# Editing a minibinder against a helix-turn-helix protein

The target is a helix-turn-helix protein from Betaproteobacteria, possibly a single domain of it.

Target sequence: MKLTPYGLCVRKIRLELGLALKDMAASLSVSSAYLSSIELGEKALSYKIGDQALAFLAPKISVEQYDELQTALAQSMKAVPVSELQVDERNLVAAFARKMSDGKGVPEEVLKWLKSGEVDDSH

Starting minibinder sequence: SVTPQEALRLLLRMLRRAKSREQAVDWIEDALRLVQGPGAGRRARSKFEKAVAEGDDAAQRQVIIDSLVDFGMALMASPDGPRVAKEMRRKIAQ

The two are predicted to dock like this:
């Protein structure tokens, strides 16, 4: 495994601040092993972890370091984003109804929504 | 406890308000953690990230559907479901 751009950047910052990996992991409520695996590219860097890292480090670093960290995070996430939500609502309603039938029946209102071909969350 | 109608409405709102599949999965992971405790949702996250890495569009959509249904079932089964549903409605209302 190789250090990600984020891993390289954040390890430099921690060294300059005198912070241990353990201290940062504790602040982010994750294990040291998990945080290390993200930095080494062994596990994917999520937006959630990226935001937490920025929030933790932001008050402790310069504007220049913050900009470098944001760039490194973006570079390290490049394999991740899908740009559009294209999930079929009809399939969600059908899957929900099937799961309900496993539990002894689908409520009539749910069946009505499924049969109408329209799904509406208004009331 | 949360009724099936209330659960389904929340699931649809989560789907409709999400700006990306990743945001939907973020919400689902938080939701599962709130209703089932620490560590819940890790499998859904892992399956989604694998599907993204492989470029498997159908798998990405299926993980979202399956995980939303799992959350709906957990909401209805949990005595804490109404509080969790309220918190999730607030989170996605931004």
């Amino acid at each position: 495994m190789k250090l990600t751009p984020y891993g390289l950047c954040v390890r430099k910052i921690r060294l300059e601040l005198g912070l241990a990996l353990k201290d940062m992991a504790a602040s982010l409520s994750v294990s040291s092993a998990y945080l290390s695996s993200i930095e080494l590219g062994e596990k994917a860097l999520s937006y959630k972890i990226g935001d937490q890292a920025l929030a933790f480090l932001a008050p402790k670093i310069s504007v220049e370091q913050y900009d470098e960290l944001q760039t490194a995070l973006a570079q390290s996430m490049k394999a991740v984003p899908v740009s559009e939500l294209q999930v079929d609502e009809r399939n969600l309603v059908a899957a929900f109804a099937r799961k309900m039938s496993d539990g002894k029946g689908v409520p009539e209102e749910v069946l009505k929504w499924l049969k109408s071909g329209e799904v509406d969350d208004s009331h | 406890s949360v009724t099936p109608q209330e659960a389904l409405r929340l699931l649809l709102r989560m789907l409709r308000r999400a700006k990306s599949r990743e945001q939907a999965v973020d919400w689902i992971e938080d939701a599962l953690r709130l209703v089932q405790g620490p560590g819940a949702g890790r499998r859904a996250r892992s399956k989604f990230e694998k599907a993204v890495a492989e470029g498997d569009d159908a798998a990405q959509r299926q993980v979202i559907i399956d995980s939303l249904v799992d959350f709906g079932m957990a909401l209805m089964a949990s005595p804490d479901g109404p509080r969790v549903a309220k918190e999730m409605r607030r989170k996605i209302a931004q």

Every structure, gain and loss described here comes from computation, and none reflects a measured affinity.

Design 1. Changing the binder's isoleucine 65 to glutamine, in helix 4, leaves the prediction about level. The isoleucine packs against target Asn91 and Leu92. Glutamine keeps both and also reaches target Ala95, while binder Pro4 loses touch with target Phe96. Glutamine has a polar tip on a short hydrocarbon stem, and that stem may be all the packing this site needs. The starting sequence remains the working design.

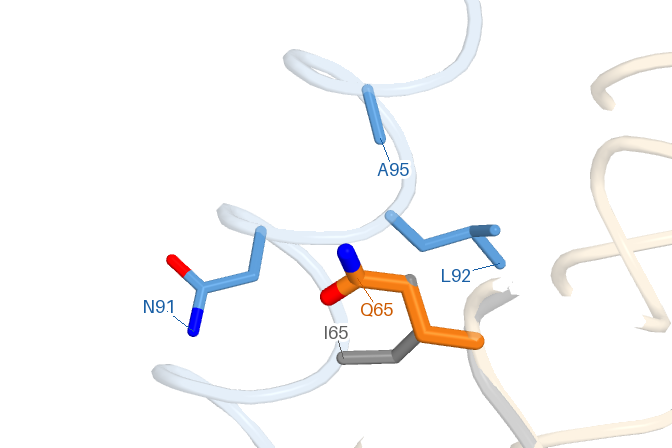
Isoleucine 65 to glutamine beside target Asn91, Leu92 and Ala95, with the old binder laid onto the new pose, the old side chain in gray, the new one in orange and target residues in blue. Here and below, any dashes link polar atoms that lie close in one sampled model; the text counts only contacts that most of the models share.

Design 2. Alanine 93 to asparagine, in the binder's helix 5, brings no real predicted change. Neither side chain makes a lasting contact with the target, so in this pose the added amide seems to have nothing to bond with or disturb. The edit is not kept.

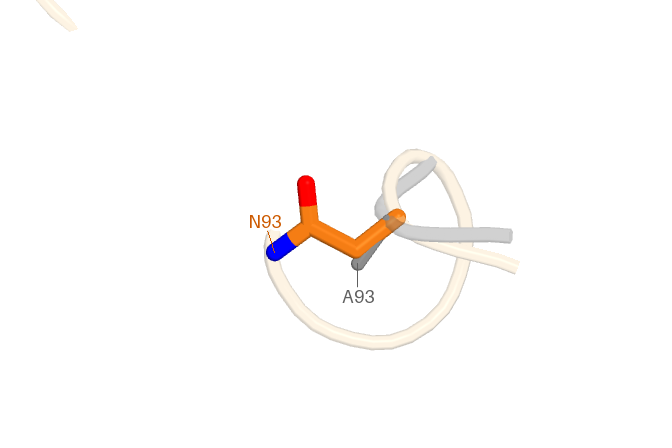
Alanine 93 to asparagine, with the old binder laid onto the new pose and no target residue near enough to draw.

Design 3. With valine 69 to isoleucine, in binder helix 4, the prediction is much the same. Valine rests against target Ala95, Phe96 and Lys99, and the slightly longer isoleucine adds target Leu92. The pose shifts, so that binder Gln5 meets target Trp113 and binder Pro4 leaves target Pro107. Either branched hydrophobic residue appears to suit this largely nonpolar patch. Valine stays.

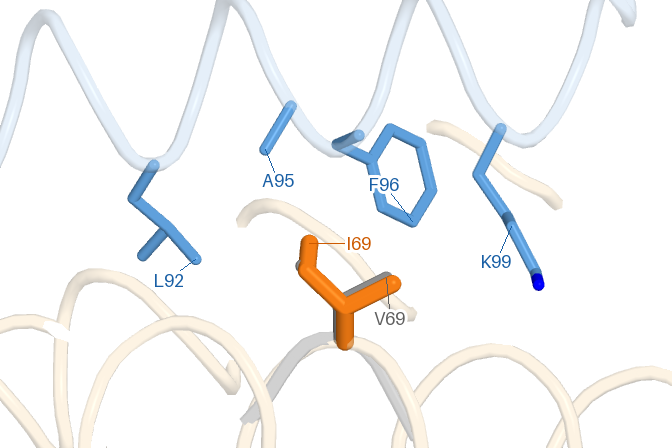
Valine 69 to isoleucine among target Leu92, Ala95, Phe96 and Lys99, with the old binder laid onto the new pose.

Design 4. Arginine 9 to glutamine, in binder helix 1, gives a predicted gain. The arginine forms a salt bridge with target Glu109, hydrogen-bonds to target His123 and packs against that histidine and target Trp113. Glutamine keeps only the tryptophan contact, but the binder settles into a different pose. Binder Arg13 now pairs with target Asp51, binder Arg89 pairs with target Asp67, and binder Gln5 lies against target Trp113. In exchange, binder Leu15 and Arg16 lose their packing with target Leu85 and Glu89, respectively. The benefit probably comes from this repositioning, which shows why an edit has to be judged across the whole interface. This becomes the working design.

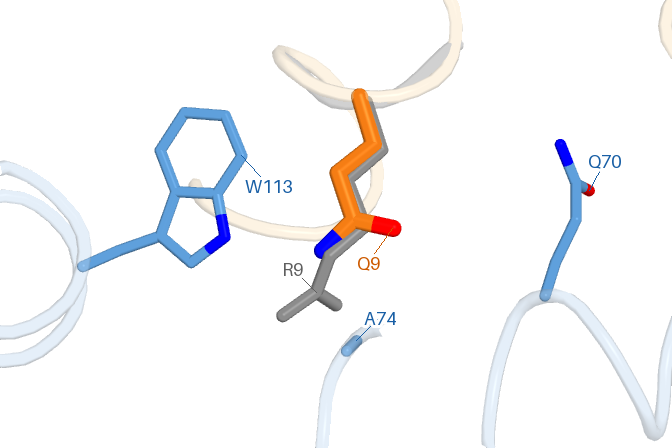
Arginine 9 to glutamine near target Gln70, Ala74 and Trp113, with the old binder laid onto the new pose.

Design 5. A large predicted gain follows from arginine 89 to tyrosine, in binder helix 5. The arginine has a salt bridge to target Asp67 and a hydrogen bond to target Gln70. Tyrosine gives these up and lies against target Leu54, Ala55, Ala58 and Tyr66. A broad aromatic ring can cover such a hydrophobic surface well, which plausibly outweighs the lost charge pair. Nearby, binder Lys86 gains a hydrogen bond to the backbone of target Ala58, and in helix 1, binder Glu6 comes to rest on target Gln70. Some packing goes, including binder Gln9 against target Trp113 and binder Arg90 against target Val63. The working design now carries Gln9 and Tyr89.

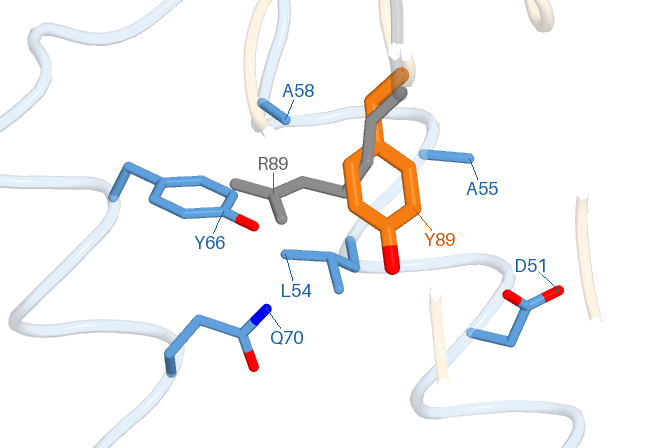
Arginine 89 to tyrosine with target Asp51, Leu54, Ala55, Ala58, Tyr66 and Gln70, the old binder laid onto the new pose.

Design 6. Alanine 93 to asparagine, made this time on the new working design, produces a large predicted loss. The alanine has no stable target contact, whereas asparagine presses on target Ala55. Binder Tyr89, one helical turn away, loses that same residue, and binder Lys86 loses its packing and backbone hydrogen bond with target Ala58. Binder Leu12 does gain target Trp113. The likely reading is that helix 5 now sits where a larger residue at 93 crowds its neighbours off the target, so an edit that was harmless in design 2 has become costly. Alanine is retained.

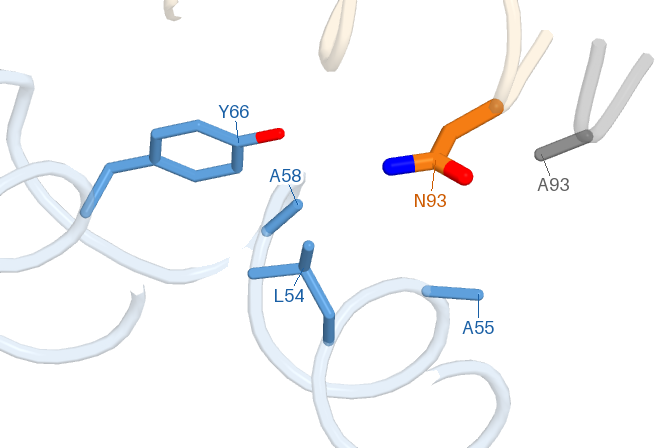
Alanine 93 to asparagine beside target Leu54, Ala55, Ala58 and Tyr66.

Design 7. Threonine 3 to asparagine, in the loop before binder helix 1, comes out as a large predicted loss. Neither residue holds a steady contact with the target, so the contacts do not explain the result. A threonine just ahead of a helix often caps it, but asparagine can do that too, and the cause remains open. The working design is unchanged.

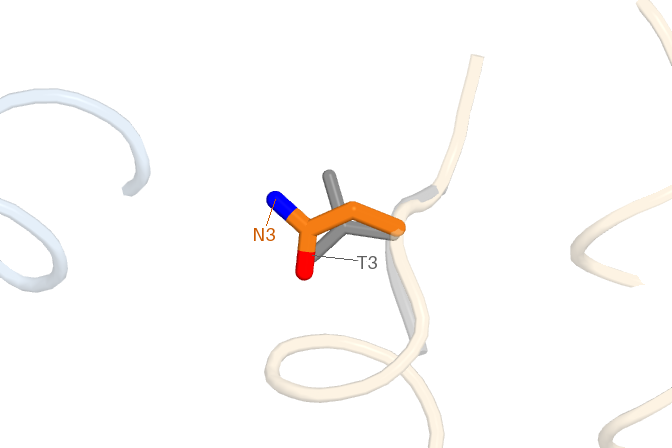
Threonine 3 to asparagine, with no target residue close enough to be shown.

Design 8. For leucine 15 to tyrosine, in binder helix 1, the result is a large predicted loss. Leucine packs against target Asp88, Glu89 and Leu92. Tyrosine keeps the two acidic residues and hydrogen-bonds to target Asp88, but it loses target Leu92. Binder Leu12 picks up target Leu85, while over in helix 5, binder Lys86 and Tyr89 both stop packing against target Ala58. A hydrogen bond to a carboxylate that water can already satisfy may be poor payment for this lost nonpolar contact. Leucine stays.

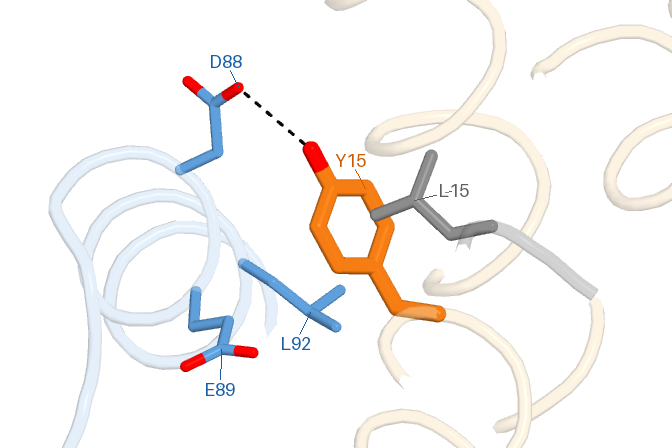
Leucine 15 to tyrosine against target Asp88, Glu89 and Leu92.

Design 9. The binder's alanine 93 to histidine leads to a large predicted loss. Where alanine makes no lasting contact, histidine packs against target Ala55 and hydrogen-bonds to target Asp51. Binder Leu12 and Arg13 also gain target Tyr47. However, binder Arg16 loses its salt bridge to target Asp51, and binder Lys86 loses both its hydrogen bond to the backbone of target Ile61 and its contact with target Ser62. As with asparagine in design 6, a bigger side chain here seems to make its own contacts at the expense of better ones. The edit is dropped.

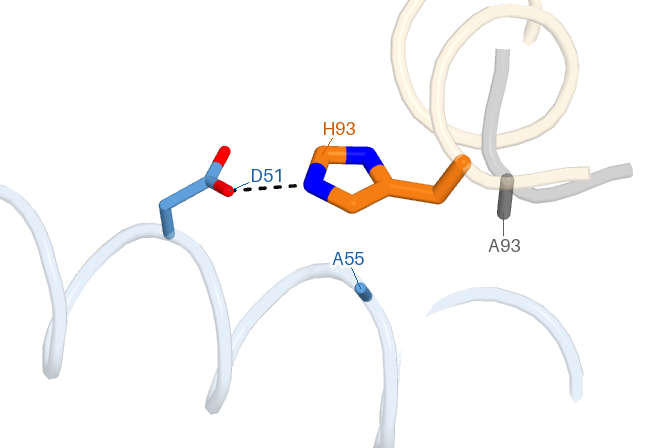
Alanine 93 to histidine next to target Asp51 and Ala55.

Design 10. Turning glutamine 5 to valine, early in binder helix 1, causes a large predicted loss. The glutamine lies against target Trp113, but with valine the binder cannot be placed reliably, so there are no new contacts to compare. Valine is shorter and branches close to the backbone, and it may fail to reach the tryptophan or may unsettle the helix. The working design keeps glutamine.

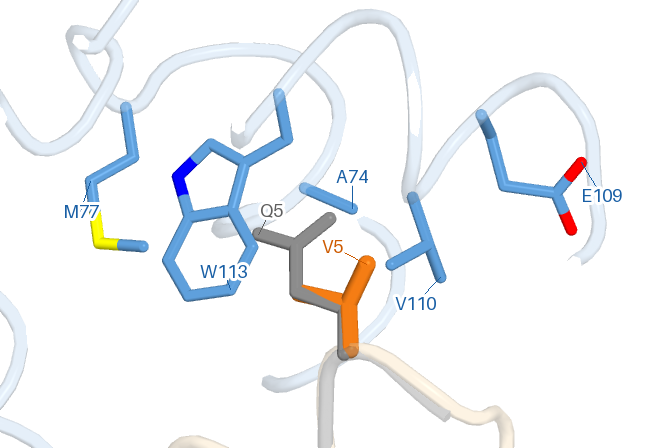
Glutamine 5 to valine, with the variant laid onto the earlier design's pose near target Ala74, Met77, Glu109, Val110 and Trp113.

Design 11. Glutamate 6 to glycine, also in binder helix 1, yields a predicted gain. The glutamate packs against target Gln70, whereas glycine only grazes that residue and target Tyr66. The new bonds form next door: the backbones of binder Ser1 and Thr3 hydrogen-bond to target Gln70, as does the Thr3 side chain. Binder Arg13 loses some packing against target Asp51. Glycine usually weakens a helix, but here removing a side chain appears to let the binder's N-terminus close in on the target. Gly6 joins Gln9 and Tyr89 in the working design.

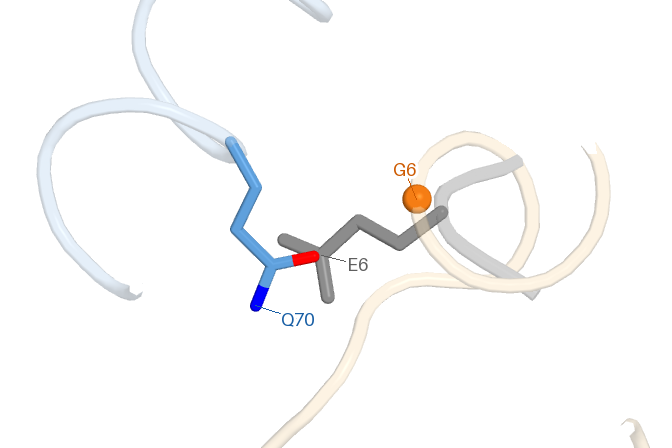
Glutamate 6 to glycine beside target Gln70.

Design 12. A large predicted loss accompanies proline 4 to valine, at the start of binder helix 1. Proline packs against target Met100 and Val110, while valine merely brushes target Trp113. The pose moves, separating binder Ala7 from target Phe96, binder Leu8 from target Val93 and binder Ile65 from target Asn91. Both residues are nonpolar and similar in size, so shape is the likelier issue. Proline's ring restrains the backbone and fits well in the first turn of a helix, which may hold the following residues in place. Proline is kept.

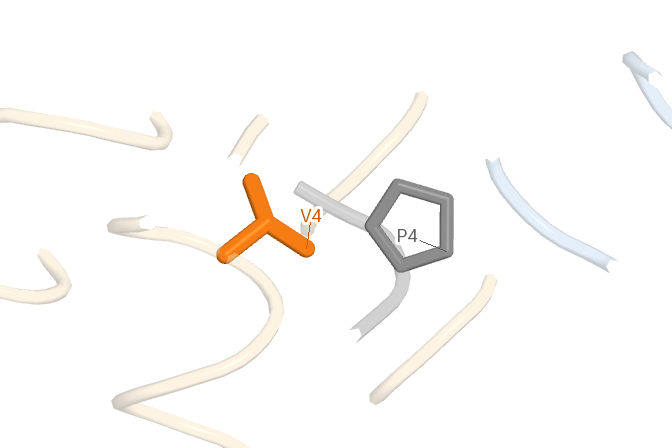
Proline 4 to valine, with the old binder laid onto the new pose and no target residue within drawing range.

Design 13. Glutamine 9 to tyrosine in the binder registers a large predicted loss. In the current working design, this glutamine nestles among target Leu54, Met77 and Trp113. Tyrosine keeps target Met77 but trades the others for target Tyr47 and Leu73. Binder Tyr89 gains target Gln70, yet the hydrogen bonds from binder Ser1 and Thr3 to that residue all disappear. The ring is probably too bulky to fit while the N-terminus stays close to the target. The edit is not carried forward.

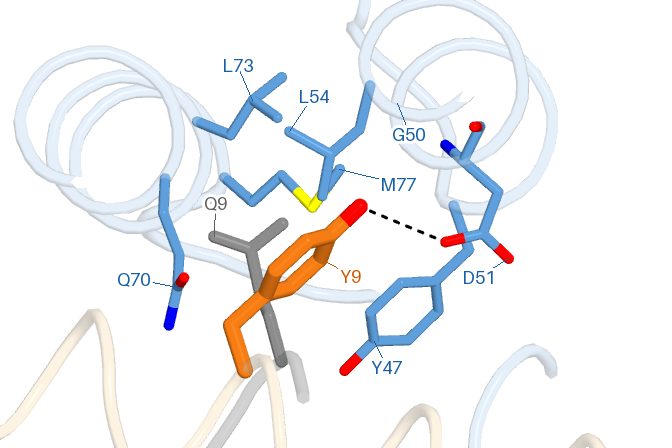
Glutamine 9 to tyrosine amid target Tyr47, Gly50, Asp51, Leu54, Gln70, Leu73 and Met77.

Design 14. Glutamine 9 to arginine restores the binder's original residue and gives a large predicted loss. Arginine keeps target Leu54 but leaves target Met77 and Trp113 for target Tyr47 and Asp51, with no salt bridge to the aspartate. Its earlier pairing with target Glu109 does not return, and binder Ser1 loses its backbone hydrogen bond to target Gln70. Together with designs 4 and 13, this suggests that the site suits a moderately sized, neutral side chain better than a long or bulky one. Glutamine remains.

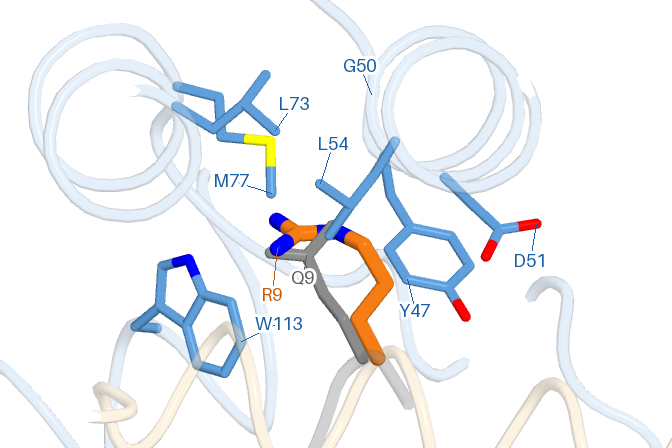
Glutamine 9 to arginine amid target Tyr47, Gly50, Asp51, Leu54, Leu73, Met77 and Trp113.

Design 15. Isoleucine 65 to phenylalanine, in binder helix 4, makes little predicted difference. Isoleucine touches target Asn91 and Leu92, and the ring keeps the first while exchanging the second for target Asp88. Binder Leu11 also loses target Leu92, and binder Lys86 stops packing against target Ile61. Since glutamine was similarly neutral in design 1, this position seems to be a forgiving edge of the interface. The working design keeps isoleucine.

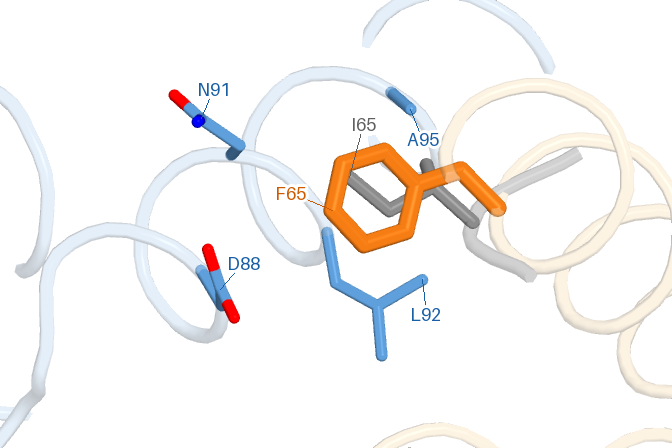
Isoleucine 65 to phenylalanine near target Asp88, Asn91, Leu92 and Ala95.

Design 16. With leucine 12 to aspartate, in binder helix 1, the prediction shows a large loss. Leucine packs among target Tyr47, Glu89, Leu92 and Val93, and the aspartate variant has no dependable pose. The edit presumably strips away hydrophobic contact while placing a negative charge in a mostly nonpolar site beside target Glu89. Leucine is retained.

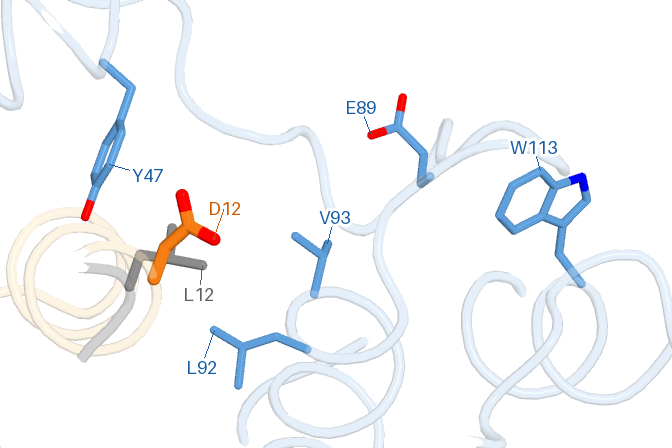
Leucine 12 to aspartate with target Tyr47, Glu89, Leu92, Val93 and Trp113.

The best design overall is design 11, which combines arginine 9 to glutamine, arginine 89 to tyrosine and glutamate 6 to glycine. It represents a large predicted gain over the start, and its interface is modelled with confidence.

Final sequence: SVTPQGALQLLLRMLRRAKSREQAVDWIEDALRLVQGPGAGRRARSKFEKAVAEGDDAAQRQVIIDSLVDFGMALMASPDGPRVAKEMYRKIAQ

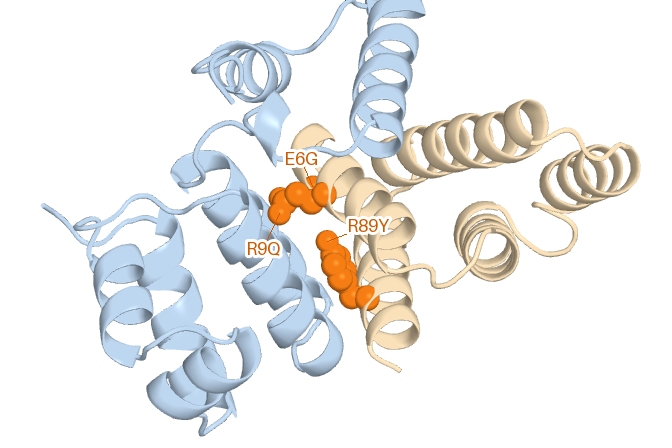
The whole final complex, with the target in pale blue, the binder in pale orange and the side chains that differ from the start as orange spheres.

The predictions favor a binder that covers the target's hydrophobic surface around Leu92, Val93, Phe96, Met100 and Trp113. Binder helix 1 does this with proline at 4, glutamine at 5 and leucines at 12 and 15. Binder Ala7, Leu8 and Leu11 contribute, as do Leu68, Met73 and Met76 in helix 4, though none of these was varied. Binder position 69 accepts valine or isoleucine, and 65 tolerates quite different side chains.

On a second patch, the predictions favor tyrosine at binder position 89, lying on target Leu54, Ala55, Ala58 and Tyr66. Beside it, binder Lys86 bonds to the target backbone, and position 93 does best as a small alanine. Glutamine is preferred at binder position 9, and glycine at 6 appears to leave room for binder Ser1 and Thr3 to bond with target Gln70. Binder Arg13 and Arg16 supply salt bridges to target Asp51, with Arg16 also reaching target Glu89.

The changes to avoid, on these predictions, are a negative charge at binder position 12, long or bulky residues at 9, tyrosine at 15, valine at 4 or 5, asparagine at 3, and larger residues at 93 once Tyr89 is in place. A new hydrogen bond or salt bridge is favored only when the surrounding fit holds.